Researcher: The target is a bacterial SPOR domain-containing protein, or possibly one domain of it: MKKLIFALVLFSFSSLSHAYTYTCYRYASGHPTGTWISVKASSKSEAESKAYIRMKELGGRVDYAKCK
The binder is an antibody Fv, numbered sequentially along each chain, and it starts as: VH: QVQLPESGPRLVKPSETLSLTCSVSGESIIRRGRGWTWIRQHPGKGLEWIGNIDRHEFEFYSPSLKTRLTISIDTSKNQFYLRLNSATAADTAVYYCARGTEPELGDGLKHYYMDVWGQGTTVTVSS VL: DIVMTQSPLSLPVTPGEPASISCRSSQSLLLGNGNNFLDWYLQKPGQSPQLLIYLASNRFSGVPDRFSGSGSGTYFTLKISRVEAEDVGVYYCMQTYLFPLTFGQGTKVEIK

Co-folded model of the target and the binder:
Amino acid sequence: MKKLIFALVLFSFSSLSHAYTYTCYRYASGHPTGTWISVKASSKSEAESKAYIRMKELGGRVDYAKCK
Amino acid sequence: QVQLPESGPRLVKPSETLSLTCSVSGESIIRRGRGWTWIRQHPGKGLEWIGNIDRHEFEFYSPSLKTRLTISIDTSKNQFYLRLNSATAADTAVYYCARGTEPELGDGLKHYYMDVWGQGTTVTVSS
Amino acid sequence: DIVMTQSPLSLPVTPGEPASISCRSSQSLLLGNGNNFLDWYLQKPGQSPQLLIYLASNRFSGVPDRFSGSGSGTYFTLKISRVEAEDVGVYYCMQTYLFPLTFGQGTKVEIK
């Protein structure tokens, strides 16, 4: 009984997690650039990681992404 | 039709704060894909980017002005603002607000072009 | 900062003649997606600037087809195939690759 209730609670919390669209700016040479990408993620941290990976795939210099 | 009238005092005394308002009419200031921008033009000279702010309140400032500069947004009034502290005669210029717009070229890395400009307001910093 | 250098700074023209303006950047504006992050603006006498060309070669909506942009990397050109009287003013290139956004010095086109 308790294990089943706990699982339902965890499942309920996971089912409330939704992706949001973040605007993520490319930072290069220690400075923000005039360029960005939109990514979908469930958190700001995930968005910044996804944006960084995508910016690396597109080429050009990128040190990190900052999203909001 | 989107319009960006600038307003504020036209004469500022040295050491005081230069404060300008850009009123956005014809669209919401929180519309996606916008970067609300300040640009100035010194007498007889070219254009200088000051900075911009987006709907997420990411602020980007010219390094030469950064220590004196604040750009802010008020979504309830559909306005954005320029505040430049410790004004000097070197700040005498025509000040433009402009709408930075994301091009409709699909996905990938994006930037702003300035497709709507205010009429410009002349600010003189003088005793 | 990326320095943008325009040439010439003054360009007297006769209506009906072609005109060409160059813009050079102190570093490449080309990114891996093939885009060059350079825009062209015109400021007509007594007016606010207006967008002509974005991403080096794309004409903005409503801009006449006598205007064309070309170039890549560090060297860019704006061409007017046949200058009209309404084309007078100061032309600026601007890079959008890296903050601070920077403009060229401007090229004044005027009727001689």
What is the site like?

Modeller: It spans target strands carrying Y25, R26, W36 and K68, a helix carrying R54, M55 and L58, and loops around H31 and R61. All the structures and binding effects I describe are computed, not measured. We compare each mutant with the reference, the best design so far.

Researcher: Take VH F58->K in CDR-H2 with VH K110->Y in CDR-H3. The starting design has no reliable pose, so neither old residue has known contacts. Is the pair affinity-enhancing, reducing or neutral?

Modeller: Affinity-reducing, by prediction. The mutant cannot be placed reliably either, so contacts offer no explanation, and neither swap can be singled out.

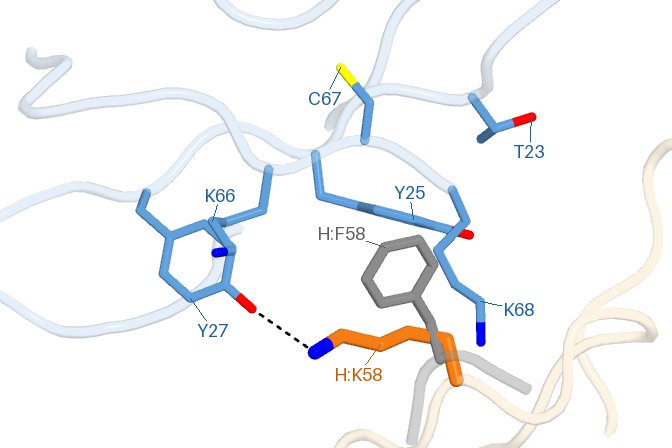
VH F58->K near target T23, Y25, Y27 and K66 to K68, with the old side chain gray, the new one orange and target residues blue. These views use one predicted model apiece and draw its polar contacts as dashes; the discussion ignores those that don't recur across predictions.

Researcher: Can I order VH D54->Q, at another unplaced CDR-H2 residue, without worrying about losing binding?

Modeller: Yes, predicted binding holds steady. Removing the charge leaves the pose unresolved, and the reference stays.

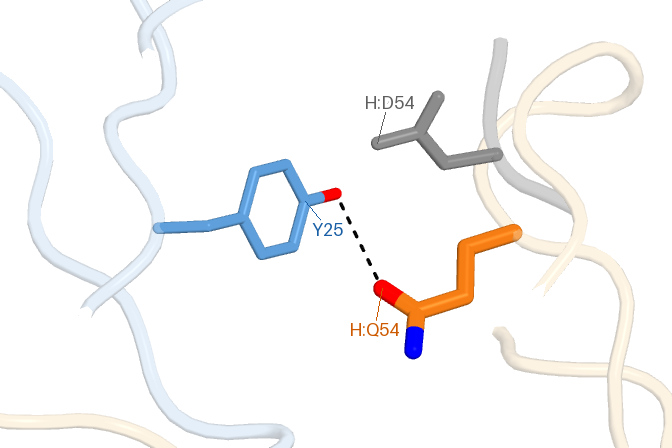
VH D54->Q beside target Y25.

Researcher: True or false: VH F58->T, again replacing that unplaced ring, strengthens binding.

Modeller: False; computed binding is essentially unchanged. The threonine rests against target Y25 and K68, but that brings no advantage, so we keep phenylalanine.

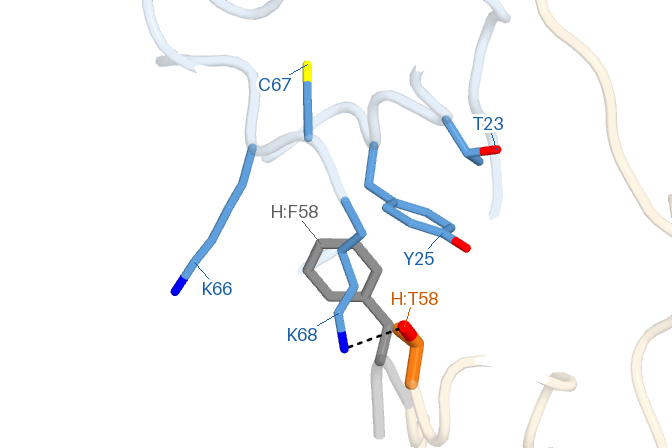
VH F58->T with target T23, Y25 and K66 to K68.

Researcher: I'm planning VH D54->R with VH E102->V in CDR-H3, both without assigned partners. What happens to binding?

Modeller: It is expected to stay put. The arginine only grazes target T23, Y25 and W36, while the valine sits against W36. Neither swap is kept.

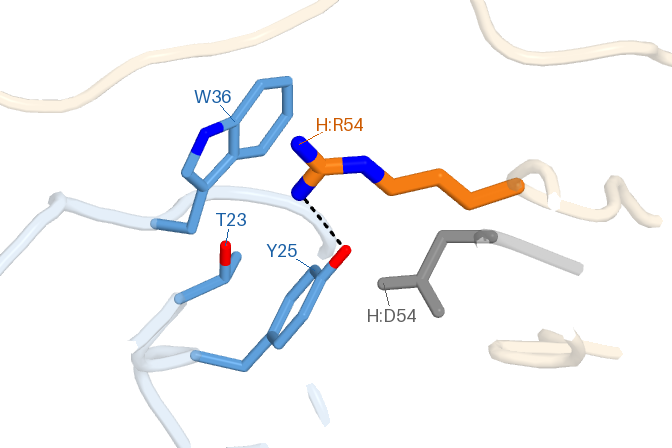
VH D54->R with target T23, Y25 and W36.

Researcher: Is VH R32->K, at an unplaced CDR-H1 residue, predicted to improve on the reference?

Modeller: No, the two come out roughly equal. The swap conserves the positive charge, and the pose remains uncertain.

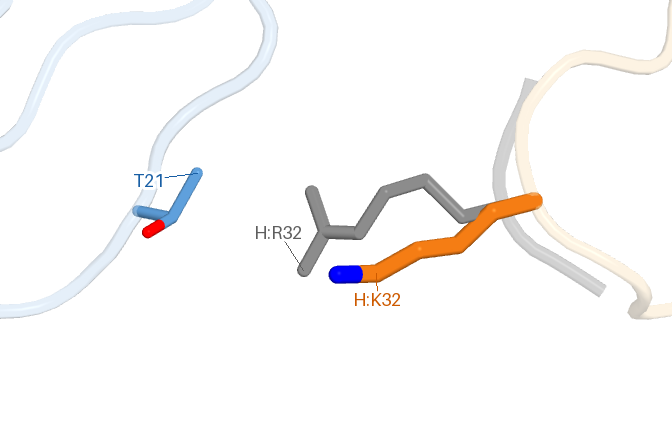
VH R32->K near target T21.

Researcher: VH G108 in CDR-H3 has no established contacts either. Does G108->W bind better or worse?

Modeller: Neither; the prediction is about the same. Even this large ring fails to settle the pose, so the starting design remains the reference.

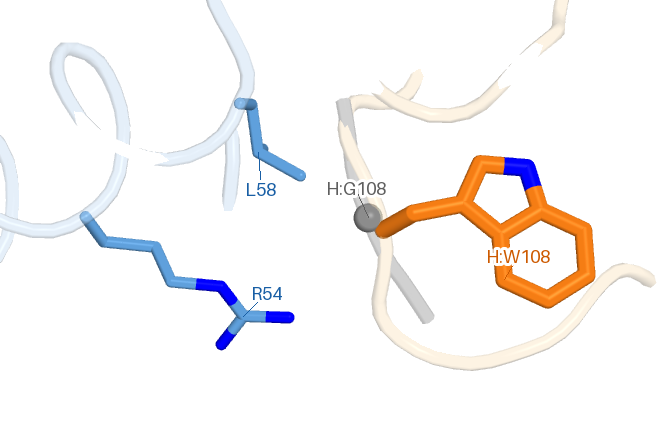
VH G108->W near target R54 and L58.

Researcher: How would you categorise VH P103->S in CDR-H3 with VL L98->Y in CDR-L3, both so far unplaced?

Modeller: Affinity-enhancing in the model, and the pair enters the reference. VL Y98 lies against target H31 and T33, while VH S103 has no consistent partner. The tyrosine may give that target loop a broad surface to rest on, but losing proline could also relax CDR-H3, so the credit cannot be divided.

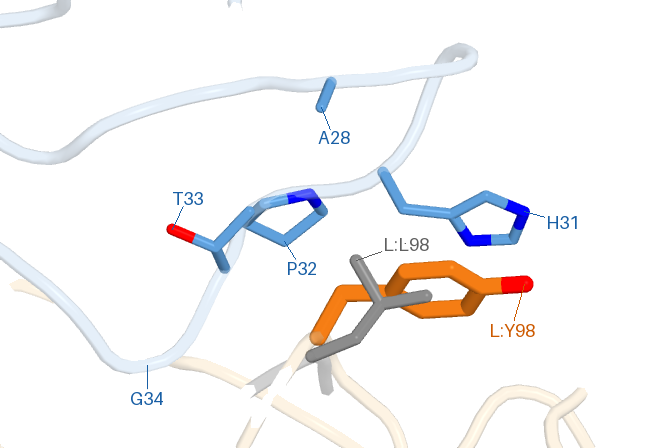
VL L98->Y with target A28 and H31 to G34.

Researcher: In this reference, VH F58 nestles against target T23, Y25, K66, C67 and K68. Can I safely order F58->D?

Modeller: No, predicted binding drops, and the pose becomes unreliable. An acid might seem suited to two lysines, but their long carbon stems can also support a ring, and aspartate probably cannot replace that packing. Threonine may have been tolerated earlier because there was no settled pose to lose.

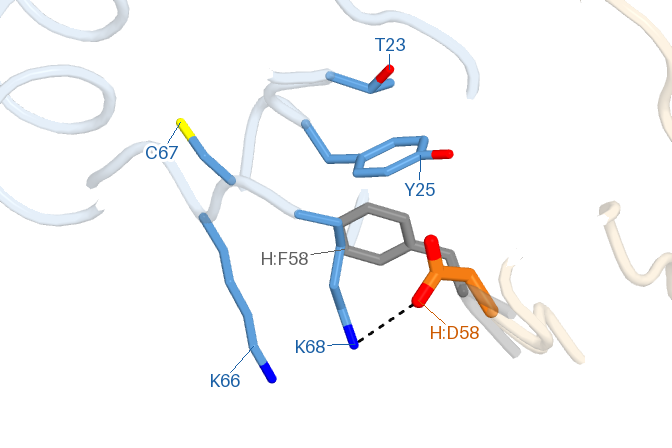
VH F58->D amid target T23, Y25 and K66 to K68.

Researcher: VL L31 in CDR-L1 leans on target G60. True or false: L31->D strengthens binding.

Modeller: True, modelled binding improves, and the swap is kept. The aspartate only brushes target R26, though with R61 also nearby, negative charge plausibly suits this spot. Elsewhere, VH H111 now meets target G34 and hydrogen-bonds to its backbone, while VL F37 leaves T35.

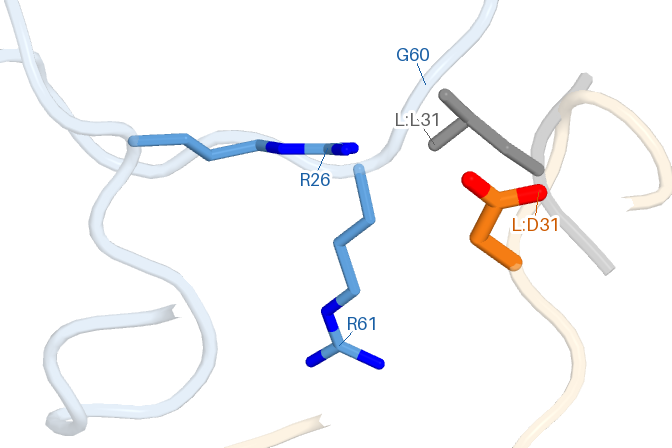
VL L31->D with target R26, G60 and R61.

Researcher: In CDR-H2, the VH E57 backbone hydrogen-bonds to target K68, and VH F60 covers Y25 and P32. What happens if I introduce E57->S with F60->L?

Modeller: Computed binding decreases, and the pose shifts. The serine has no lasting contact, and the leucine keeps only P32. VH H56 loses target T23 and VH F58 loses K66. New contacts, including a salt bridge from VH D107 to target R54, do not compensate. CDR-H2 seems to loosen, though either swap could be responsible, and both are dropped.

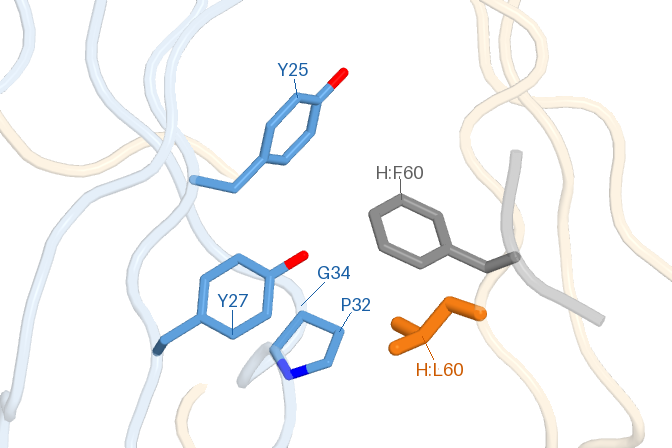
VH F60->L with target Y25, Y27, P32 and G34.

Researcher: VH D107 in CDR-H3 touches target L58 and hydrogen-bonds to R54 through its backbone. Would D107->E, together with VH E57->G at the K68 contact, improve on the reference?

Modeller: Yes, a predicted improvement, and both carry forward. Glycine preserves the hydrogen bond to K68, which needs no side chain. E107 keeps the old contacts and adds a salt bridge to R54, perhaps thanks to its longer reach. VH L109 also gains target M55. Neither swap is tested alone.

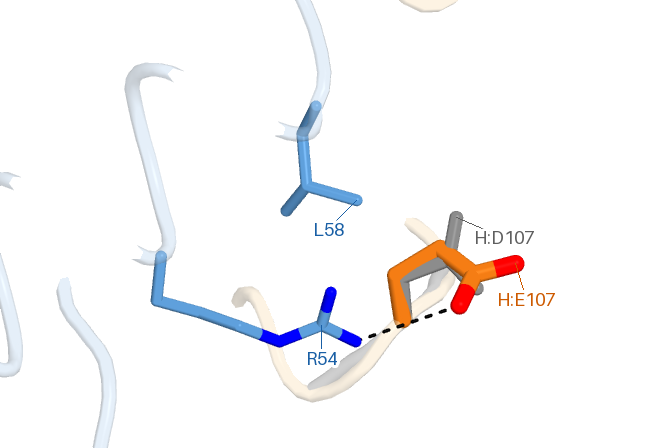
VH D107->E with target R54 and L58.

Researcher: VH L105 in CDR-H3 just skims target T35, and VL P100 in CDR-L3 skims H31. Is L105->F with P100->T better or worse?

Modeller: Worse; binding is expected to drop, so the reference stands. Neither new residue holds a contact. Farther away, VH G57 loses its bond to target K68, and VH F58 trades T23 and K66 for Y27. Altered loop shapes may reseat the antibody, but that is an inference.

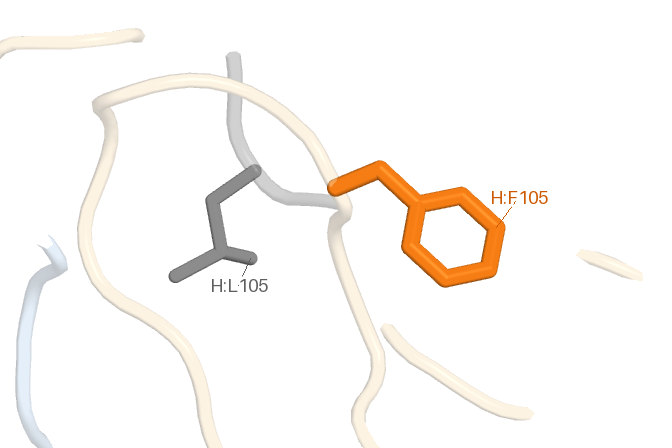
VH L105->F, with the old binder laid onto the new pose and no target residue close enough to draw.

Researcher: VH G108 now lightly touches target W36 and I37, and VL Y98 rests on H31 and T33. Categorise G108->Y with Y98->I.

Modeller: Strongly affinity-reducing in the prediction, so neither is kept. The new tyrosine merely grazes W36, I37 and L58, and the isoleucine grazes T33 and G34. Despite some gains by VL, CDR-H3 gives up packing on L58 and M55 and its hydrogen bond to G34. Crowding at VH 108, the missing ring at VL 98, or both may be responsible. The neutral tryptophan at VH 108 came before any settled pose, so it cannot decide this.

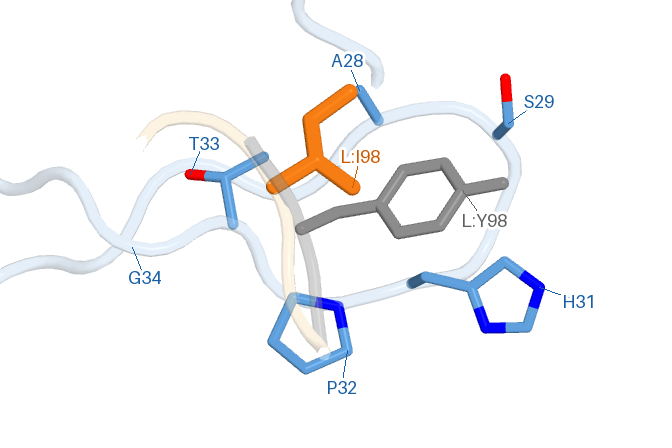
VL Y98->I with target A28, S29 and H31 to G34.

Researcher: VH F58 still spans target T23, Y25 and K66 to K68, with VH F60 on Y25 and P32. Can I order F58->W with F60->M without losing binding?

Modeller: No, modelled binding falls sharply, and no dependable pose remains. Tryptophan may be too bulky, or methionine a poor substitute for a flat ring. Both phenylalanines stay.

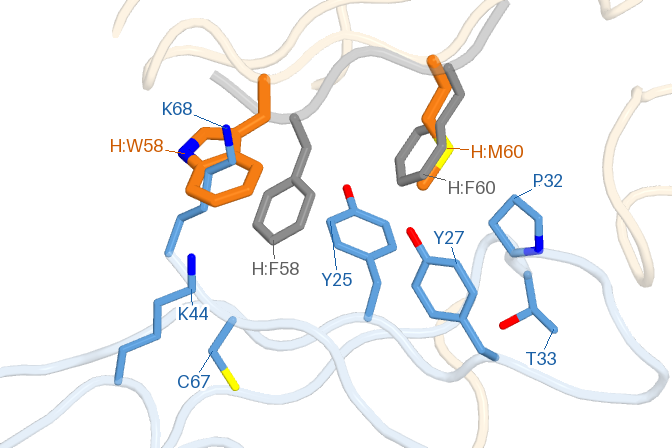
VH F58->W and F60->M laid onto the earlier design's pose, with target Y25, Y27, P32, T33, K44, C67 and K68.

Researcher: VL G32 in CDR-L1 makes only glancing contact with target L58, G59 and G60. True or false: G32->Y strengthens binding.

Modeller: True, predicted binding improves greatly, and this becomes the reference. The tyrosine packs against target R26, M55, L58 and G60 and hydrogen-bonds to the M55 backbone, apparently filling space that glycine leaves empty. VH H111 gains a hydrogen bond to T35 and VH Y112 one to Y25, although VH L109 loses T35. As a lone swap, it earns the credit.

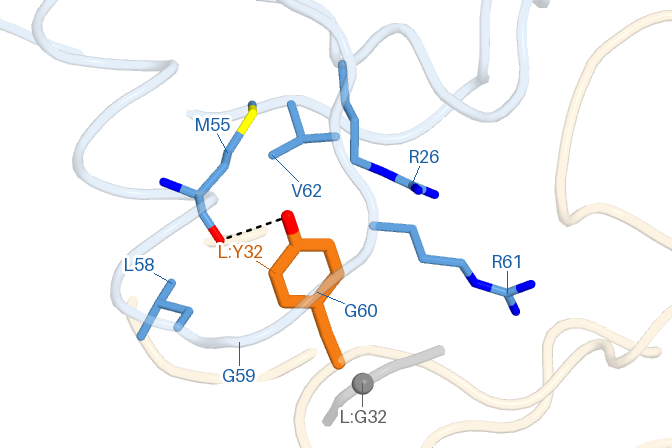
VL G32->Y with target R26, M55 and L58 to V62.

Researcher: Which design is best overall?

Modeller: That one, which is predicted to bind far better than the start, with a confidently modelled interface. It carries VH E57->G, P103->S and D107->E, plus VL L31->D, G32->Y and L98->Y: VH: QVQLPESGPRLVKPSETLSLTCSVSGESIIRRGRGWTWIRQHPGKGLEWIGNIDRHGFEFYSPSLKTRLTISIDTSKNQFYLRLNSATAADTAVYYCARGTESELGEGLKHYYMDVWGQGTTVTVSS VL: DIVMTQSPLSLPVTPGEPASISCRSSQSLLDYNGNNFLDWYLQKPGQSPQLLIYLASNRFSGVPDRFSGSGSGTYFTLKISRVEAEDVGVYYCMQTYYFPLTFGQGTKVEIK

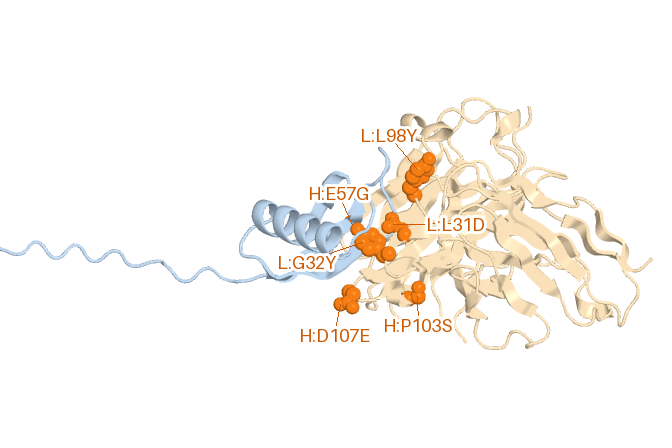
The final complex, with the target pale blue, the binder pale orange and side chains that differ from the start as orange spheres.

Researcher: So what does this target want from a binder?

Modeller: The predictions favor aromatic rings on its packing surfaces and acids beside its arginines. The clearest single gains are tyrosine at VL 32, against the target helix, and aspartate at VL 31, which in the final model forms salt bridges with target R26 and R61. Glutamate at VH 107 likewise pairs with R54, though its evidence comes from a double swap.

They also favor keeping VH F58 and F60 around target Y25, and VL Y98 and F99 along the H31 to G34 loop. In CDR-H3, VH L109 supplies hydrophobic packing on the helix, while H111 and Y112 hydrogen-bond to target G34, T35 and Y25. VH 57 can be glycine, since its backbone makes the contact.

Avoid aspartate at VH 58, despite the neighbouring lysines. Be wary of replacing the rings at VH 58, VH 60 or VL 98, or of adding bulk at VH 105 or 108, although most of those warnings rest on paired swaps.